# Nanobody variants against an ABM domain-containing protein

Target, an ABM domain-containing protein: MIATYGFNATLTARPGMGDRLVELLLTGLHEGSPGASEYCVVYLVSRSASDPDVVHVTEGWTSEEDHHRIFAGEAAQAIVAQIDGLLAKESEYTDYVPVRGKAAF

Starting nanobody, numbered sequentially along its chain: QVQLVESGGGMVQPGGSLRLSCAASGFIIYDAMMSWVRRAPGKGPEWVSYIGARSNRQLYADSVKGRFTISRDNAKNTLYLQMNSLKPEDTALYYCARVTGRTGQFDYWGQGTQVTVSS

This is the structural model for those sequences.
Amino acid sequence: MIATYGFNATLTARPGMGDRLVELLLTGLHEGSPGASEYCVVYLVSRSASDPDVVHVTEGWTSEEDHHRIFAGEAAQAIVAQIDGLLAKESEYTDYVPVRGKAAF
Amino acid sequence: QVQLVESGGGMVQPGGSLRLSCAASGFIIYDAMMSWVRRAPGKGPEWVSYIGARSNRQLYADSVKGRFTISRDNAKNTLYLQMNSLKPEDTALYYCARVTGRTGQFDYWGQGTQVTVSS
Repeated sequence: MIATYGFNATLTARPGMGDRLVELLLTGLHEGSPGASEYCVVYLVSRSASDPDVVHVTEGWTSEEDHHRIFAGEAAQAIVAQIDGLLAKESEYTDYVPVRGKAAF
Repeated sequence: QVQLVESGGGMVQPGGSLRLSCAASGFIIYDAMMSWVRRAPGKGPEWVSYIGARSNRQLYADSVKGRFTISRDNAKNTLYLQMNSLKPEDTALYYCARVTGRTGQFDYWGQGTQVTVSS
């Protein structure tokens, strides 16, 4: 599967909630969660190096349609609602078209 | 207050057409990412279509491509779904939803409008 659509999300947790936000975002990799979908080919959670309550999520999807289809599901909507409950402010998004890359964790 | 009101549903024979409307208040529809989602009896939500904020970018589920068209009228602050060549499988309660962020959360949706396709 190759990513053709992606984005970076910058999420700002309420003060002191950064660890909780990371923990919740990582449940997105669990079986049945959106990040475990075969259509999600990149799911990377990163902490801001300078602010412990700021978290970045990089996602890569086989298509923008596949992202919308998977996220309309009840499991995905439940996860994003929990994430929203931890945020201090509206998330910031930048769309991109993946070109090529490498990752190791 | 944000409010979305769907209308235009009804009964139609297979092969027929309907146009659904979603009247928005409390925000400018051109500034929002919007989706149509449907729920058939006994089934979970199924994404149907999407239109991008400040653009005419349109996306469709495979099951409706070529038959359904999403659009909006910014002067009326209204979202539309033109549904052609309707099939019994299109029978569902249709919702418009405002999409917040790229994670796809629906932060507001209406009560829905029923579409029934039968002989």

All structures and outcomes here are computed predictions, not experimental measurements.

## 1. F106Q

Binder Phe106, in CDR3, rests against target Ala72 and Gln77, with a backbone hydrogen bond to the latter. How does F106Q change predicted affinity?

It probably lowers it sharply. No reliable binding pose emerges, which suggests that polar glutamine cannot replace the ring's packing. The starting sequence remains the parent, the best design so far.

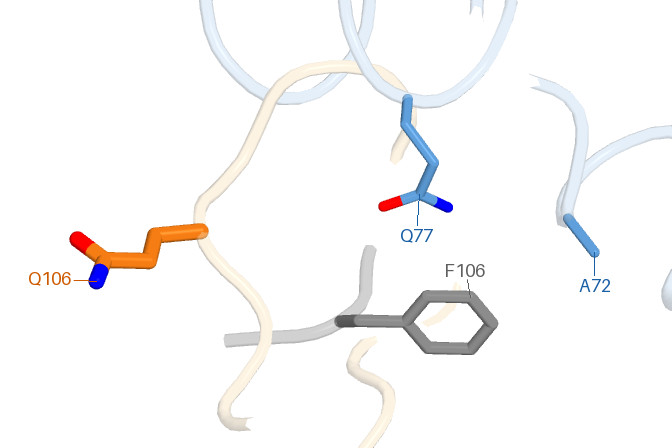
F106Q overlaid on the parent's pose, with the old side chain gray, the new one orange, and target Ala72 and Gln77 blue. The close-ups each come from a single predicted structure, whose polar contacts are dashed; a bond that most other predictions lack is treated as absent in the text.

## 2. Y50L

In the binder's CDR2, Tyr50 lies against target His68. Is Y50L enhancing, neutral or detrimental for affinity?

Detrimental, by prediction. The binder cannot be placed with confidence; leucine may lack the flat aromatic face that suits a histidine ring.

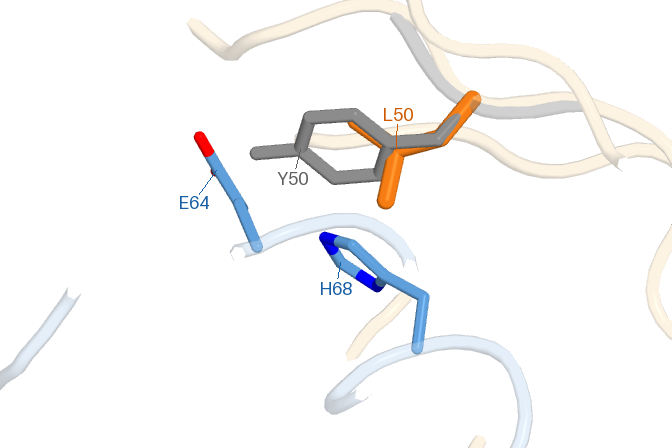
Y50L on the parent's pose, near target Glu64 and His68.

## 3. R102P

Arg102 in CDR3 contacts target Phe7 and Tyr93, both on strands. Following R102P, how does binding compare with the parent's?

It is predicted to be far worse, and no dependable pose is found. Proline restricts the backbone and removes its amide hydrogen, so it may distort the loop.

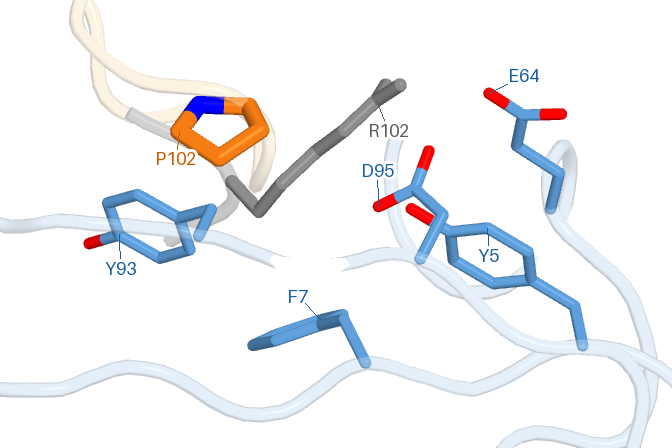
R102P on the parent's pose, near target Phe7, Tyr93 and Asp95.

## 4. G101M

Gly101 in CDR3 only grazes target Tyr93. Is complex formation favored or disfavored by G101M?

Strongly disfavored in the model, which leaves the pose uncertain. The loop may need glycine's small size or backbone freedom here.

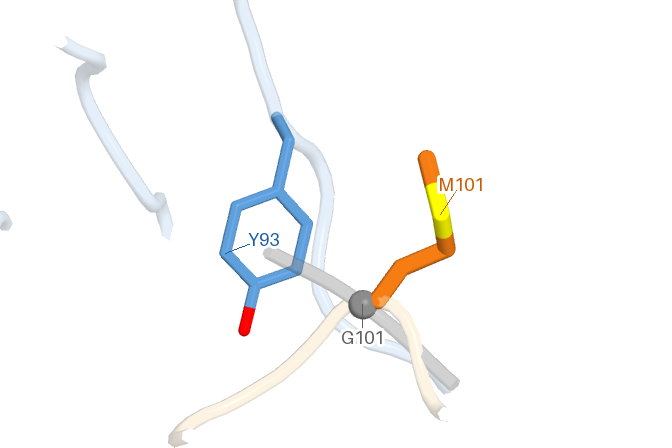
G101M on the parent's pose, near target Tyr93.

## 5. Q105Y

Gln105 in CDR3 leans on Val80 in a target helix. How does Q105Y change predicted affinity?

It probably raises it, and this design becomes the parent. Tyrosine keeps the Val80 contact and reaches target Asp84, so its broad ring likely covers more of the helix.

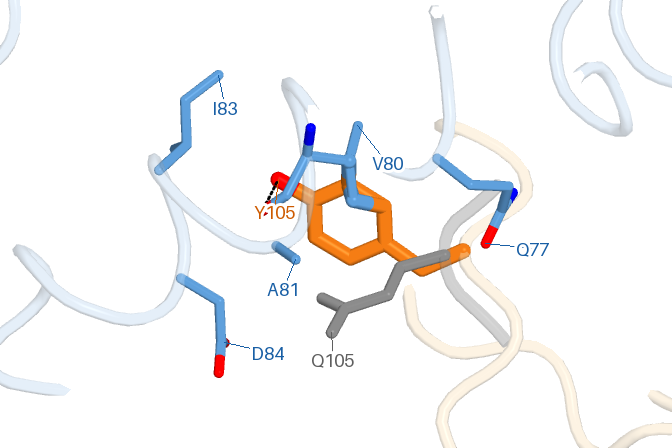
Q105Y beside target Val80, Ala81 and Asp84.

## 6. T103V

Thr103 in CDR3 touches target Phe71 and Tyr93. Does T103V enhance affinity, harm it or leave it alone?

It is predicted to harm it greatly. With no trustworthy pose, contacts cannot explain why. Possibly valine gives up threonine's hydroxyl without gaining any reach in return.

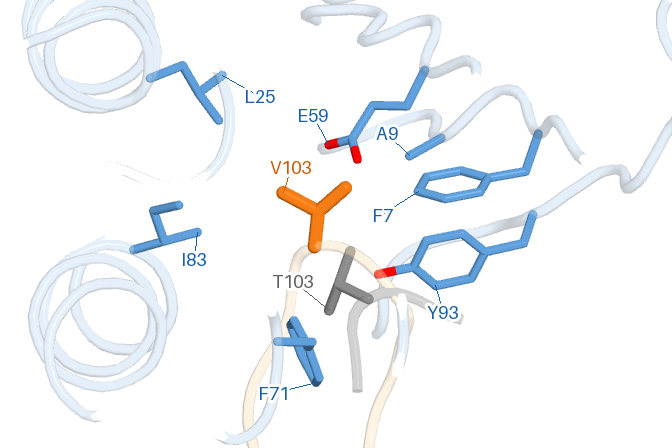
T103V among target Phe7, Phe71 and Tyr93.

## 7. T103M

The parent still has Thr103 against target Phe71 and Tyr93. How does its binding compare after T103M?

The design is predicted to bind better and becomes the parent. Met103 keeps target Tyr93 and trades Phe71 for Phe7. A longer, flexible nonpolar chain seems to fit this aromatic patch.

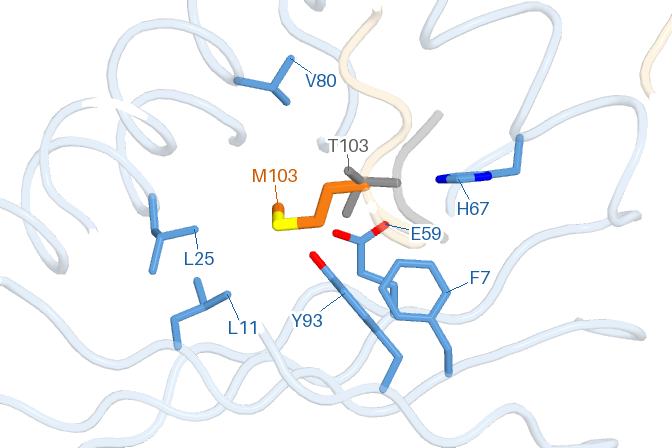
T103M among target Phe7, Leu11 and Tyr93.

## 8. G52R

Gly52 in CDR2 makes no consistent contact with the target. Does G52R favor or disfavor the complex?

It disfavors it in the prediction. Arg52 nevertheless forms salt bridges with target Glu64 and Asp95, and binder Met103 gains target Val80. These contacts do not explain the loss; crowding or the cost of burying charge might.

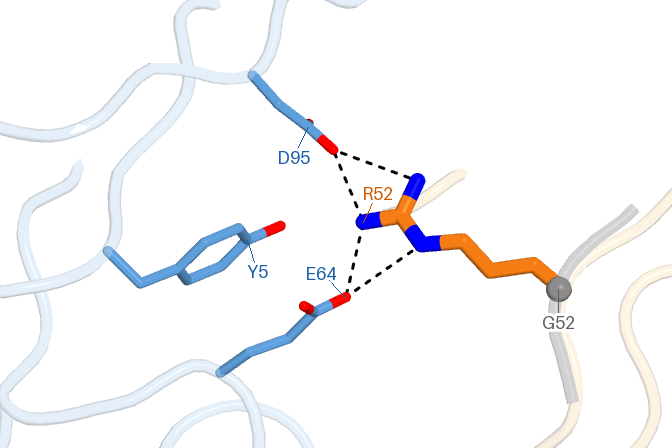
G52R near target Tyr5, Glu64 and Asp95.

## 9. M103L

Met103 in CDR3 nestles against target Phe7 and Tyr93. What does M103L do to predicted affinity?

It probably leaves it about unchanged, so methionine stays. Leucine contacts target Phe7 and Leu11, suggesting that either nonpolar chain is long enough for this patch.

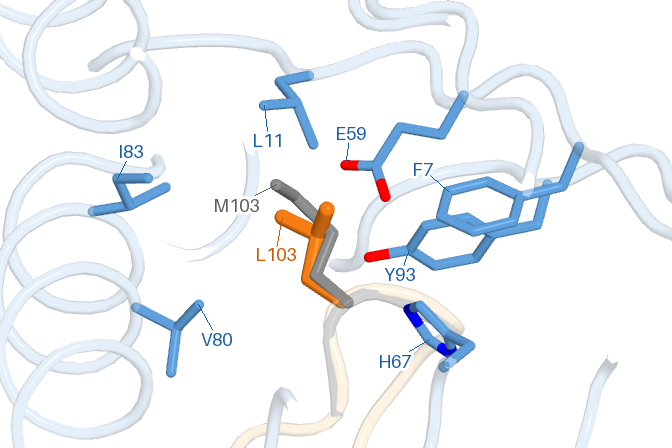
M103L among target Phe7, Leu11 and Tyr93.

## 10. Y105L

In the current parent, CDR3's Tyr105 covers target Val80, Ala81 and Asp84. Is Y105L enhancing, neutral or detrimental?

Neutral, as modelled, and tyrosine is kept. Leucine covers the same residues, while binder Met103 exchanges target Phe7 for Val80. Bulk appears to matter more than aromaticity at position 105.

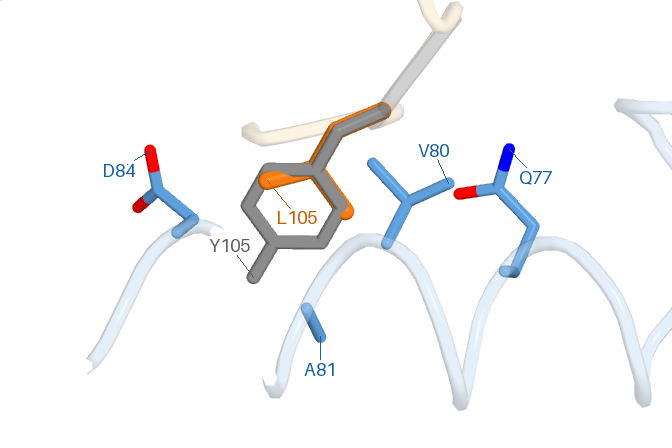
Y105L beside target Val80, Ala81 and Asp84.

## 11. L59V

Leu59 in CDR2 lies along target Glu64 and Glu65. Following L59V, how does the design compare with the parent?

It is expected to bind worse. Valine keeps both contacts and adds target His68, and binder Trp47 gains target Ala72. However, binder Asp62 now sits near target Glu65, so the shorter side chain may let like charges come too close.

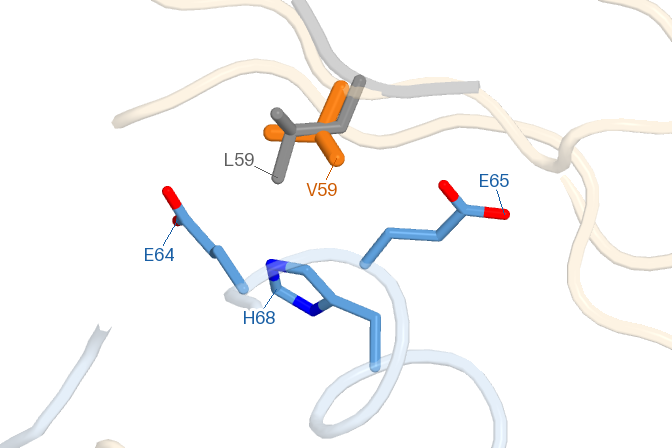
L59V beside target Glu64, Glu65 and His68.

## 12. R102M

Binder Arg102 now touches target Phe7, Tyr93 and Asp95, with a salt bridge to Asp95 and a backbone hydrogen bond to His67. Is complex formation favored or disfavored by R102M?

Neither, by prediction, and arginine stays. Methionine loses the salt bridge but keeps the rest and adds target Tyr5, while binder Met103 gains target Val80. Extra packing may offset the lost charge.

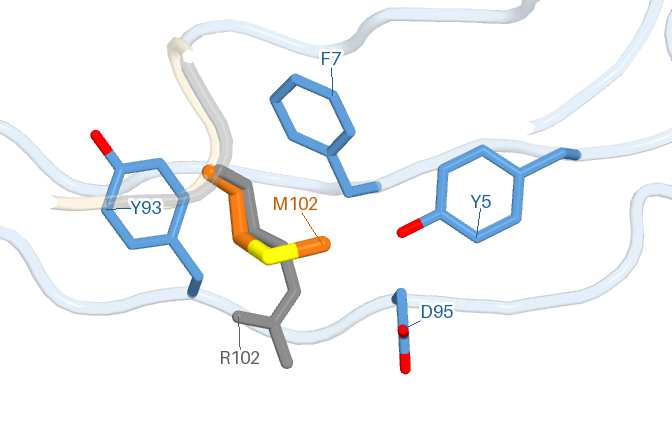
R102M among target Tyr5, Phe7, Tyr93 and Asp95.

## 13. L59E

Binder Leu59 sits against Glu64 and Glu65 on a target helix. How does L59E change predicted affinity?

It probably lowers it greatly. No convincing pose remains, plausibly because the new glutamate is repelled by those acidic neighbors.

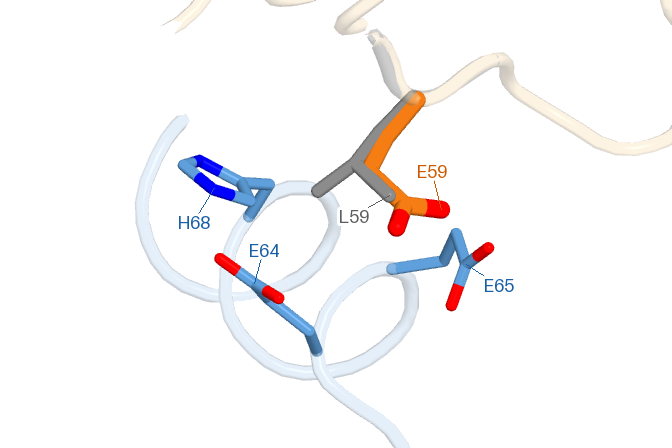
L59E on the parent's pose, near target Glu64, Glu65 and His68.

## 14. R102F

Binder Arg102 meets target Phe7 and Tyr93, pairs with Asp95 and makes a backbone hydrogen bond to His67. Does R102F count as enhancing, neutral or detrimental?

Neutral in the model, so the parent stands. Phenylalanine loses the Asp95 and His67 interactions but contacts target Phe7, Leu11, Ser91 and Tyr93. Binder Met103 leaves target Phe7 and Tyr93 for Val80, and binder Arg57 settles against target Glu64. Repacking apparently compensates for the lost polar bonds.

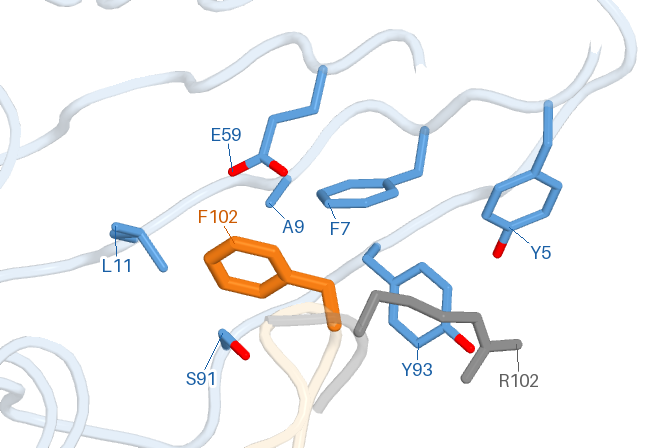
R102F among target Phe7, Leu11, Ser91 and Tyr93.

## 15. T100K

Thr100 in CDR3 has no stable partner on the target. Following T100K, how does binding compare with the parent's?

It is predicted to be far better, making this design the parent. Lys100 lies against target Asp84 and forms a salt bridge with it. Lysine likely supplies the length and charge to engage a carboxylate beyond threonine's reach.

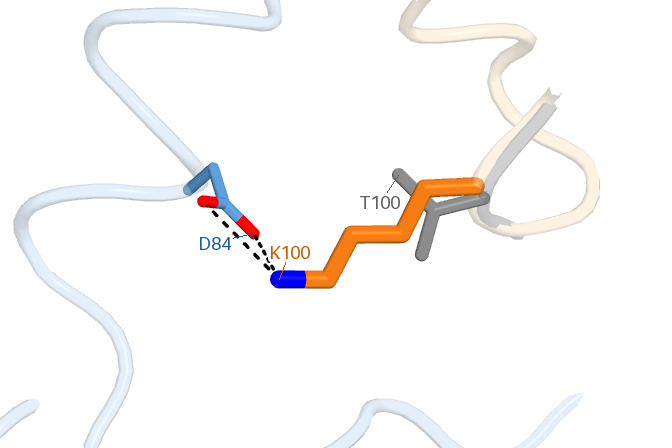
T100K beside target Asp84.

## 16. Y50K

The ring of binder Tyr50 rests on target His68. Is the complex favored or disfavored by Y50K?

Disfavored, as computed. Lysine still touches His68 and adds a salt bridge to target Glu64, but this apparently cannot make up for the ring, which leucine also lacks.

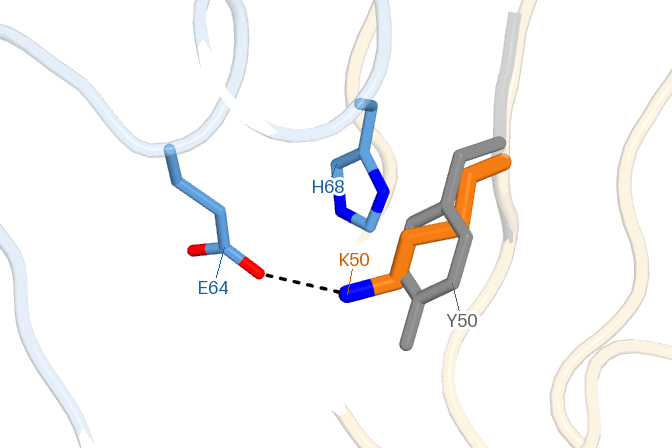
Y50K beside target Glu64 and His68.

## 17. Y105G

Binder Tyr105 spans target Val80, Ala81 and Asp84. How does Y105G affect predicted affinity?

It probably lowers it. Glycine merely brushes target Gln77 and Val80. The lost helix packing seems to outweigh a new hydrogen bond from binder Arg102 to target Tyr5.

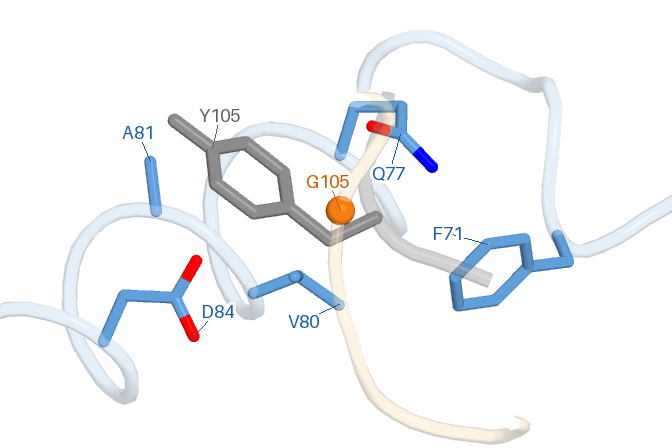
Y105G near target Gln77, Val80, Ala81 and Asp84.

## 18. R57Q

Arg57 in CDR2 forms a salt bridge with target Glu64. Is R57Q enhancing, neutral or detrimental?

Neutral, by prediction, and arginine is retained. Glutamine hydrogen-bonds to the same glutamate, so an uncharged polar partner may be enough.

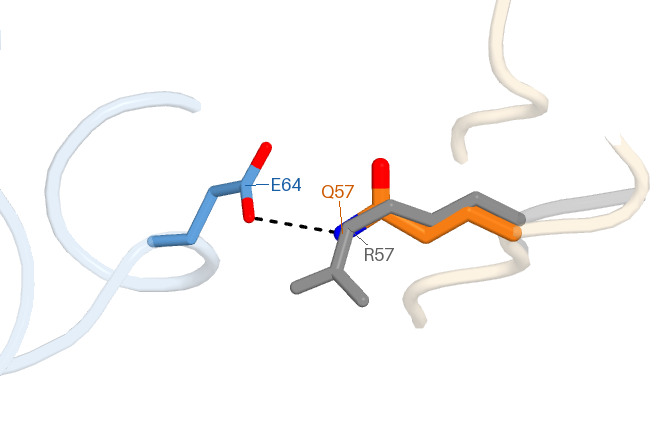
R57Q beside target Glu64.

## What this target wants from a binder

The best design carries T100K+T103M+Q105Y. It has a confidently modelled interface and is predicted to bind far better than the starting nanobody.

Its sequence: QVQLVESGGGMVQPGGSLRLSCAASGFIIYDAMMSWVRRAPGKGPEWVSYIGARSNRQLYADSVKGRFTISRDNAKNTLYLQMNSLKPEDTALYYCARVKGRMGYFDYWGQGTQVTVSS

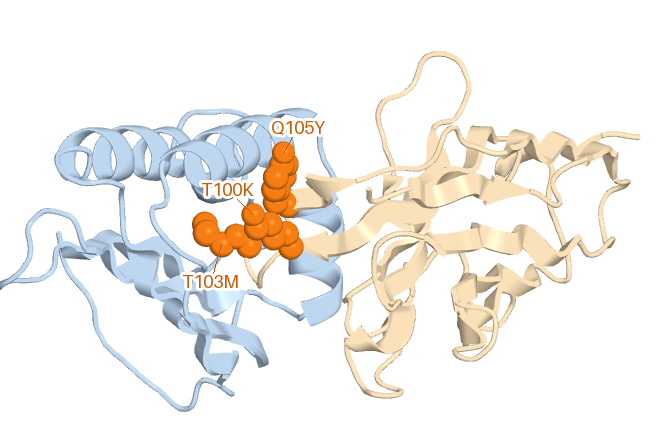
The final complex, with the target pale blue, the binder pale orange and the T100K+T103M+Q105Y side chains as orange spheres.

The predictions favor a CDR3 that combines a well-placed charge with broad packing. Binder Lys100 pairs with target Asp84. At binder position 103, methionine or leucine reaches target Phe7, and at 105, tyrosine or leucine covers target Val80, Ala81 and Asp84. Binder Phe106 rests on target Ala72 and Gln77, and both it and binder Gly104 make backbone hydrogen bonds to that glutamine. Position 102 accepts arginine, methionine or phenylalanine against the target's strands.

Outside CDR3, the predictions favor an aromatic ring at binder position 50 against target His68, leucine at 59 beside target Glu64 and Glu65, and either arginine or glutamine at 57. Framework residues Arg39, Pro45, Trp47 and Lys65 also contact the target between Glu65 and Glu74, though no mutation tests them.

In the binder, the predictions disfavor proline at 102, valine at 103, glycine at 105, glutamine at 106, valine or glutamate at 59, and large replacements for Gly52 or Gly101. Positive charge near the target's acidic residues is not enough by itself: Arg52 and Lys50 both form salt bridges, yet both lower predicted affinity.